# Side-chain swaps in a minibinder against ribosomal protein L7/L12

A tryptophan on one of the target's helices was the most distinctive residue of this site, with a serine and a leucine just before it in the chain and several arginines nearby. The target was the large subunit ribosomal protein L7/L12 from Streptomycetaceae, and the binder was a helical miniprotein of 68 residues.

Target sequence: MSDAESTEYYTLLCDDPSHEVVLVDCGPRETDVILAVRKVTGQSLWHSRVLARQAPVTLLEGLSAYRAQSAVAVLQSAGARAEWRQEPEPGERAAPSP

Starting binder: PLENFDVSEYSSPELAEDTFADDVERYARMGMSKAILRRDIEIFRSRFAKRASREDADEAYDMLLLLI

The predicted pose of the binder on its target:
């Protein structure tokens, strides 16, 4: 069972490990991916277009694992290559992750 | 309902495009006719081309059509 995913405000505060979402490549449906970027980042259409065209690019940081995975799923549905990963924190004892 | 969207009211073309896109998406989610929204997008394209460029307007047009 998941250890730290309380349903409360756990996602609101401090102790969650941060995750990032990287758009690796837009693939053949760039316009669909731009709209997906807009959906997952909340950025404007113009900024989402700029971001998508900078791939490979980090779209989101500081996310829970759940939110990072959800964002990647949306991007992949649009035809993009996207990844998520846990990011190291400053001063963190980079504990081995499985 | 967006035929009178004033591109020149905004401080930058990116803000105009972004605001228009948000409005288009909102009306589409509310069930407004795609034909009406397409007409409004075509009018926006013409006005936006003057504010920014023909190339930027054509890109915006393609993306806006996907919102409806």
């Amino acid at each position: 069972m998941s250890d730290a995913e309380s349903t409360e405000y756990y996602t609101l505060l401090c102790d969650d490990p941060s995750h990032e979402v990287v758009l690796v490549d837009c693939g053949p449906r760039e316009t669909d991916v731009i709209l997906a970027v807009r959906k997952v980042t909340g950025q404007s259409l113009w900024h989402s277009r700029v971001l998508a065209r900078q791939a490979p690019v980090t779209l989101l940081e500081g996310l829970s694992a759940y939110r990072a995975q959800s964002a990647v799923a949306v991007l992949q549905s649009a035809g993009a290559r996207a990844e998520w990963r846990q990011e190291p924190e400053p001063g963190e004892r980079a504990a081995p992750s499985p | 309902p967006l035929e009178n969207f004033d591109v020149s009211e905004y401080s930058s073309p990116e803000l105009a495009e972004d605001t228009f896109a948000d409005d288009v998406e909102r009306y589409a989610r509310m069930g407004m006719s795609k034909a009406i929204l397409r007409r409004d997008i075509e009018i926006f394209r013409s006005r936006f081309a003057k504010r920014a460029s023909r190339e930027d307007a054509d890109e915006a047009y393609d993306m806006l059509l996907l919102l409806i």

All the structures and binding effects described here were computed, and none was measured.

In the starting model, the binder met the target with helices 1 and 3. From helix 1, Asp18 hydrogen-bonded to the target's Ser44 and to the backbone of Leu45 and Trp46. The binder's Glu17 paired with target Arg49, and its Asp22 and Glu25 with target Arg38. From helix 3, Met63 lay against the target's Thr31, Ile34, Leu45 and Arg49, while binder Glu59 reached target Arg49 and Arg53. Each mutant was made from the best design so far, called the reference, and compared with it.

## 1. A60Y

The A60Y mutant was predicted to bind more weakly than the starting design, which remained the reference. Ala60, on binder helix 3, had only grazed the target's Arg49. With tyrosine there, the binder could not be placed reliably, so there were no new contacts to read. A large ring may simply not fit where a methyl group already reached the target.

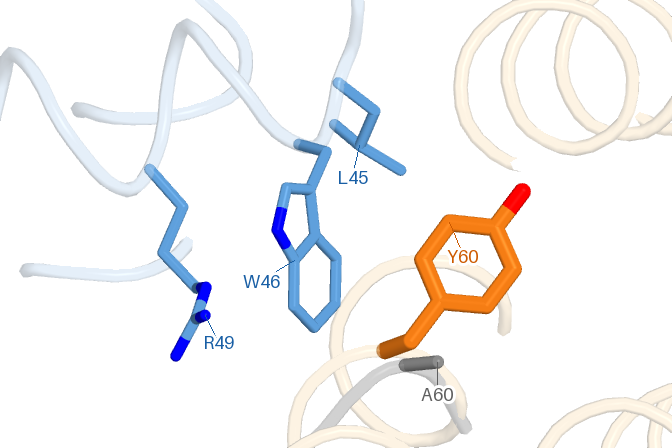
The A60Y swap, with the old side chain in gray, the new one in orange, and target Leu45, Trp46 and Arg49 in blue. Here and below, any dashes link polar atoms that lie close in one sampled model; the text follows the consensus of the predictions, so the two can differ.

## 2. A21E

A21E also weakened predicted binding and was dropped. Ala21, on binder helix 1, had rested against the target's Leu45, and the mutant gave no trustworthy model of the complex. A plausible reading is that glutamate was too long and too polar for a close, nonpolar contact.

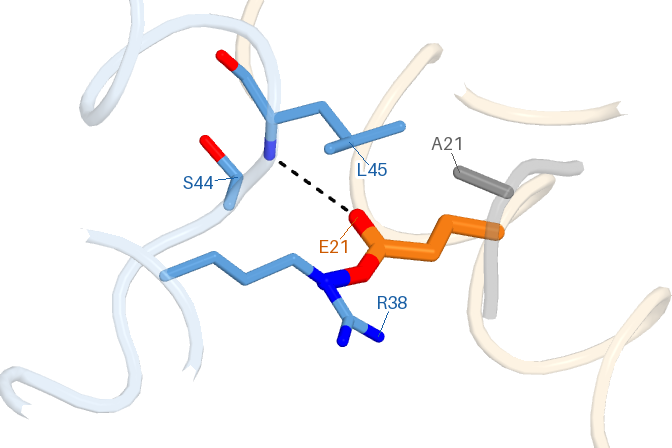
The A21E swap beside target Arg38, Ser44 and Leu45.

## 3. L66M

With L66M, predicted binding was about the same, and the reference stood. Leu66, near the end of binder helix 3, had touched the target's Thr31 and Leu35. Methionine kept only the Leu35 contact, and the binder's neighboring Leu67 lost its own hold on that residue. Exchanging one hydrophobic side chain for another seemed to matter little here.

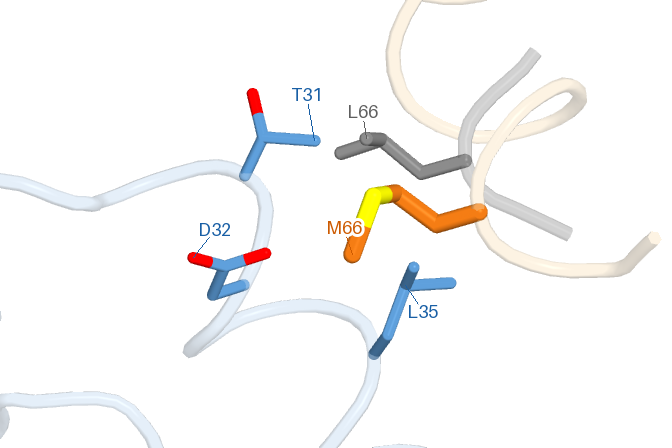
The L66M swap with target Thr31, Asp32 and Leu35.

## 4. A21R

The A21R mutant was predicted to bind more weakly, so alanine stayed. As with glutamate, no dependable bound arrangement emerged to show what replaced the contact between binder Ala21 and target Leu45. Since both charges fared poorly, the sign was probably not the issue. More likely, this spot had little room for a long, charged side chain of either kind.

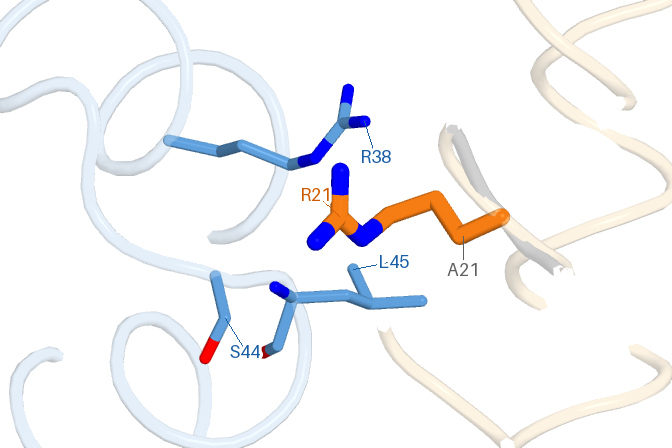
The A21R mutant laid onto the reference's pose, with target Arg38, Ser44 and Leu45.

## 5. L66K

L66K gave a design predicted to bind more tightly, and it became the reference. Lysine preserved the contacts that binder Leu66 had made with the target's Thr31 and Leu35, and added a salt bridge to target Asp32. Its hydrocarbon stem can cover a nonpolar surface while its charged tip reaches an acid, which probably explains the gain.

Helix 1 shifted its contacts too. Binder Pro13 met target Trp46, binder Glu17 met target Leu45, and binder Glu14 hydrogen-bonded to target Ser44. Meanwhile, the binder's Asp18 gave up its hydrogen bonds to target Ser44 and the Trp46 backbone.

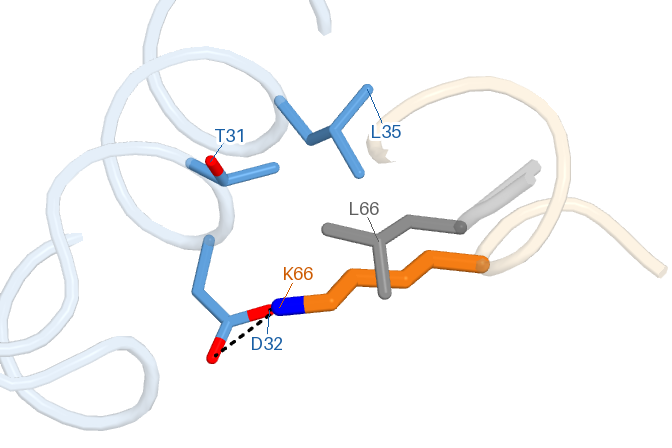
The L66K swap with target Thr31, Asp32 and Leu35.

## 6. K66Q

Predicted binding hardly changed with K66Q, and lysine was retained. Glutamine replaced the salt bridge to target Asp32 with a hydrogen bond and still lay against target Leu35, though no longer against Thr31. Elsewhere, binder Asp18 recovered its lost hydrogen bonds, the binder's Pro13 and Phe48 left target Trp46, and binder Glu59 came near the like-charged target Glu30. Taken with the leucine and methionine results, this suggested that position 66 benefited from a polar contact with Asp32, whether charged or neutral.

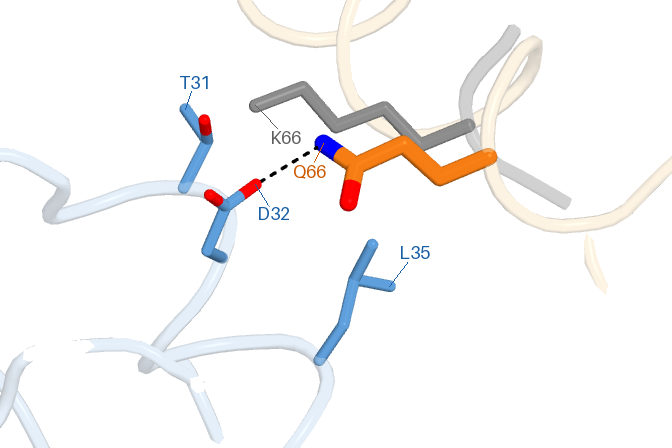
The K66Q swap alongside target Thr31, Asp32 and Leu35.

## 7. E59D

The E59D mutant was predicted to bind more tightly, and the swap was carried forward with L66K. On binder helix 3, Asp59 did just what Glu59 had done, leaning on the target's Arg49 and forming salt bridges with Arg49 and Arg53. The contacts therefore did not explain the improvement. One possibility is that the shorter side chain had less freedom to lose on pairing with the arginines.

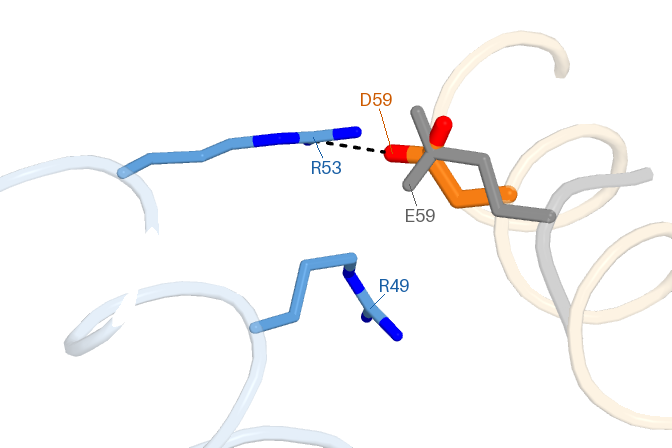
The E59D swap with target Arg49 and Arg53.

## 8. D18T

With D18T, the binder was predicted to bind much more weakly, and the swap was discarded. In the reference, Asp18 on binder helix 1 formed a salt bridge with target Arg38, sat against Ser44 and hydrogen-bonded to the backbone of Leu45. Threonine kept only the Ser44 contact. The binder's Glu14 also stopped resting on that serine, and its Glu17 lost a hydrogen bond to the target's Trp46 backbone. A carboxylate can accept hydrogen bonds from backbone amides while pairing with an arginine, a job that a neutral, branched threonine apparently could not take over.

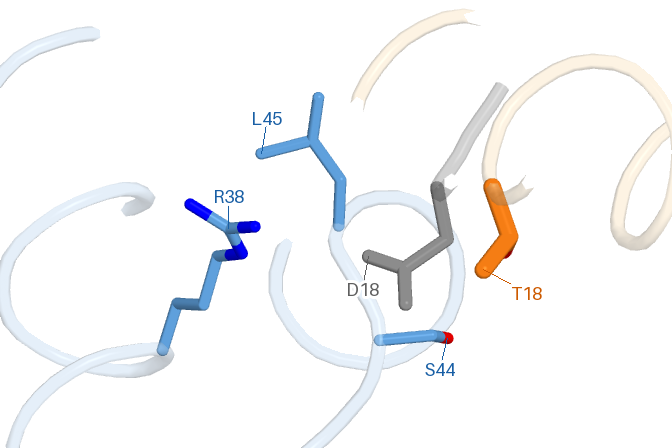
The D18T swap near target Arg38, Ser44 and Leu45.

## 9. E14H

E14H left predicted binding essentially unchanged and was not adopted. Glu14, early in binder helix 1, had hydrogen-bonded to the target's Ser44 and His47 and touched Trp46, whereas histidine touched only Trp46. Binder Asp18 lost its salt bridge to target Arg38 but regained hydrogen bonds to Ser44 and the Trp46 backbone. Either the polar contacts of Glu14 were worth little, or this rearrangement made up for them.

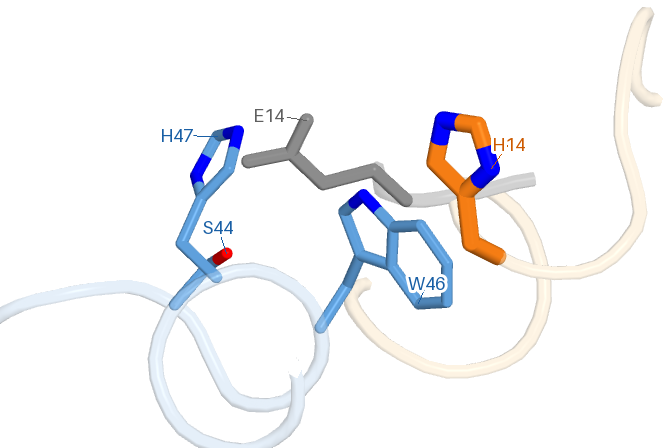
The E14H swap with target Ser44, Trp46 and His47.

## 10. E17F

The E17F mutant was predicted to bind far more tightly and took over as the reference. Glu17, on binder helix 1, had looked well employed: it lay against the target's Leu45 and Trp46, hydrogen-bonded to the Trp46 backbone and formed a salt bridge with Arg49. Phenylalanine kept the nonpolar contacts and gave up the polar ones.

Next door, binder Asp18 settled against target Trp46 and recovered its hydrogen bonds to Ser44 and the Trp46 backbone. Binder Glu14 let go of target Ser44, and binder Pro13 of Trp46. The leucine and tryptophan probably formed a hydrophobic patch that was better covered by a ring than by a carboxylate, which is costly to strip of water.

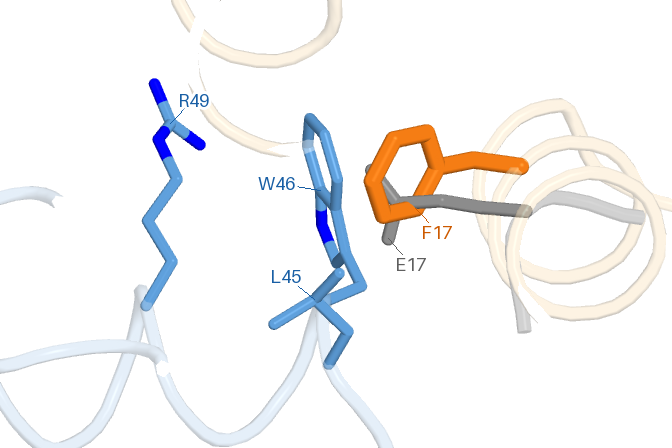
The E17F swap beside target Leu45, Trp46 and Arg49.

## 11. L67F

L67F made no appreciable difference to predicted binding, so leucine stayed. At the end of binder helix 3, Leu67 had only brushed the target's Leu35, Arg38 and Leu45. Phenylalanine made fuller contact with both leucines, but the added packing brought no evident benefit.

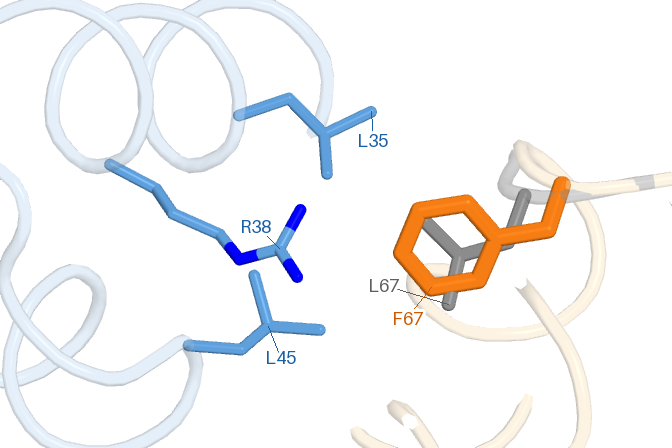
The L67F swap with target Leu35, Arg38 and Leu45.

## 12. D22S

The D22S mutant was predicted to bind about as tightly as the reference, which was kept. Asp22 on binder helix 1 had formed a salt bridge with target Arg38, whereas serine found no lasting partner. Binder Asp18 also stopped leaning on target Trp46. The bridge seemed dispensable, perhaps because binder Glu25 engaged the same arginine.

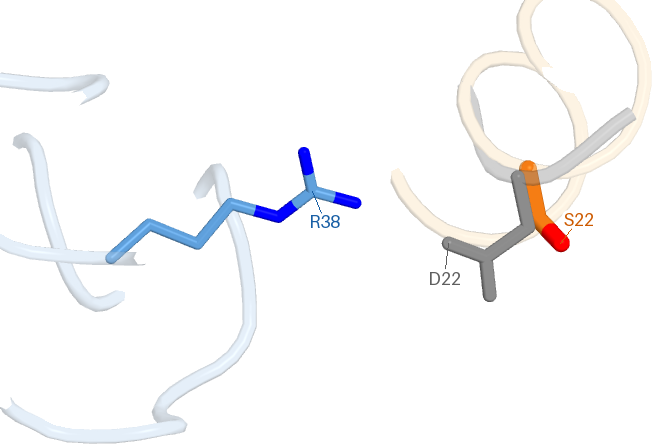
The D22S swap with target Arg38.

## 13. E14W

E14W sharply weakened predicted binding and was set aside. Tryptophan touched the target's Trp46, as binder Glu14 had, but the binder's Asp18 and Phe48 both lost their packing against that residue. Histidine had been tolerated here in an earlier reference, so losing the charge was an unlikely cause. The bulkier indole may have crowded the other side chains around the target's tryptophan.

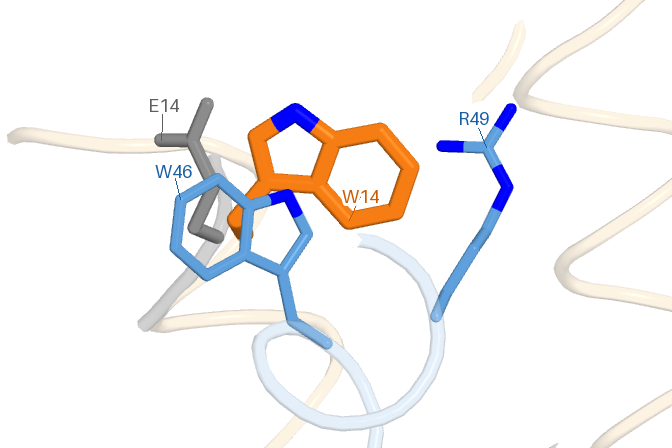
The E14W swap near target Trp46 and Arg49.

## 14. F17Y

With F17Y, the design was predicted to bind far more weakly, and phenylalanine was retained. Tyrosine covered the same target residues, Leu45 and Trp46. However, binder Asp18 no longer rested against target Ser44 and Trp46, and binder Glu55 lost its salt bridge to target Arg53, although binder Met63 picked up target Leu35. The added hydroxyl made no hydrogen bond to the target and may have been costly to bury or have nudged the helix. Like the glutamate result, this pointed to a preference for a wholly nonpolar side chain at position 17.

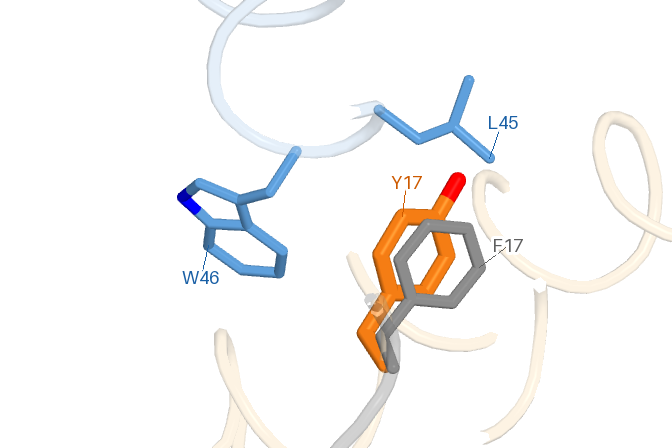
The F17Y swap with target Leu45 and Trp46.

## 15. E9K

Predicted binding was much the same with E9K, and the reference did not change. Position 9 lay in a binder loop, where neither glutamate nor lysine made a persistent contact with the target. The charge reversal was presumably too far from the interface to matter.

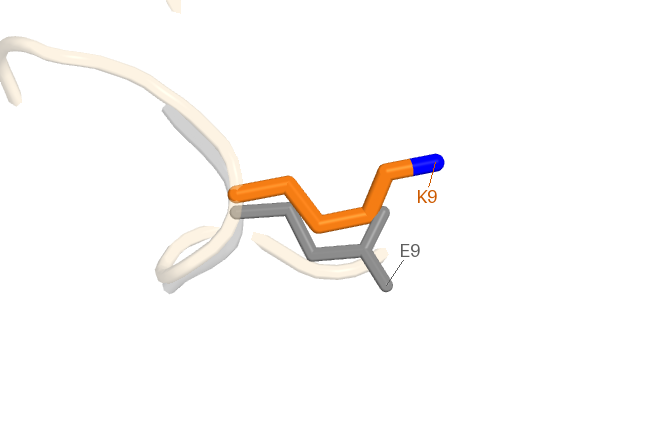
The E9K swap, with no target residue close enough to be drawn.

## 16. M30A

M30A was likewise neutral for predicted binding and was not kept. Although Met30 belonged to binder helix 1, it did not consistently engage the target, and neither did alanine. Trimming it apparently removed nothing the interface relied on.

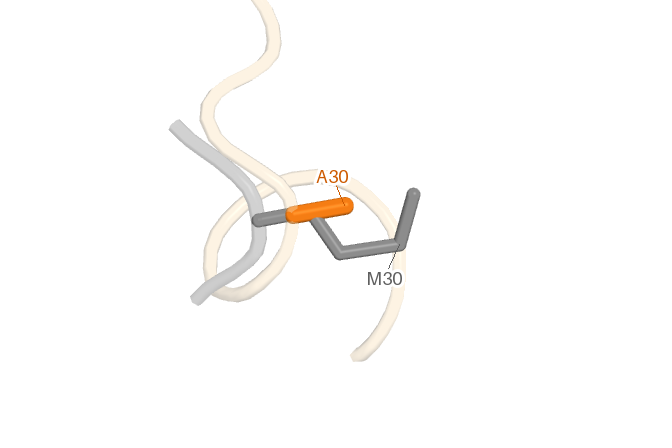
The M30A swap, with no target residue near enough to appear.

## What the target wanted from a binder

The best design overall was E17F+E59D+L66K. It was predicted to bind far more tightly than the starting design, and its interface was modelled with confidence.

Final binder: PLENFDVSEYSSPELAFDTFADDVERYARMGMSKAILRRDIEIFRSRFAKRASREDADDAYDMLLKLI

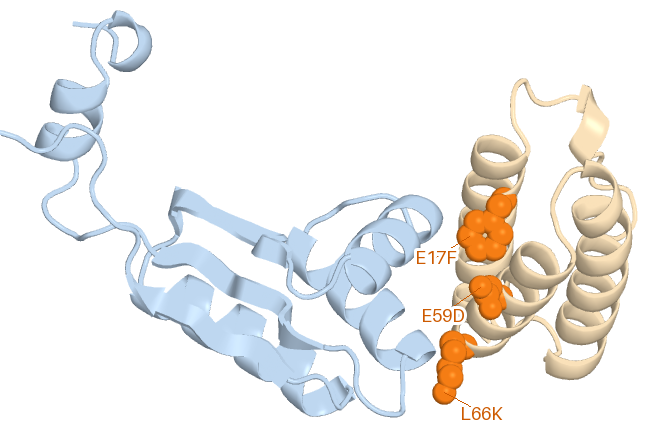
The whole final complex, with the target in pale blue, the binder in pale orange and the side chains of E17F+E59D+L66K as orange spheres.

On binder helix 1, the predictions favored a nonpolar ring at position 17 over the target's Leu45 and Trp46. Beside it they favored an aspartate at 18, hydrogen-bonded to target Ser44 and the adjoining backbone, and a small residue at 21. The binder's Glu14, Phe48, Asp56 and Met63 completed the surround of the tryptophan. Met63 also spanned target Thr31, Ile34, Leu45 and Arg49, though it was never swapped and its contribution went untested.

Around this core, acidic side chains met the target's arginines. Binder Asp22 and Glu25 faced Arg38, while binder Glu55, Asp56 and Asp59 faced the Arg49 and Arg53 pair. The predictions preferred aspartate to glutamate at binder position 59. At 66 they favored lysine or glutamine, long enough to lie against target Leu35 and offer a polar tip to Asp32.

The swaps tried at binder positions 9, 22, 30 and 67 mattered little. The predictions argued against tryptophan at 14, tyrosine at 60, long charged side chains at 21, threonine in place of the aspartate at 18, and polar groups at 17, even one as small as a hydroxyl.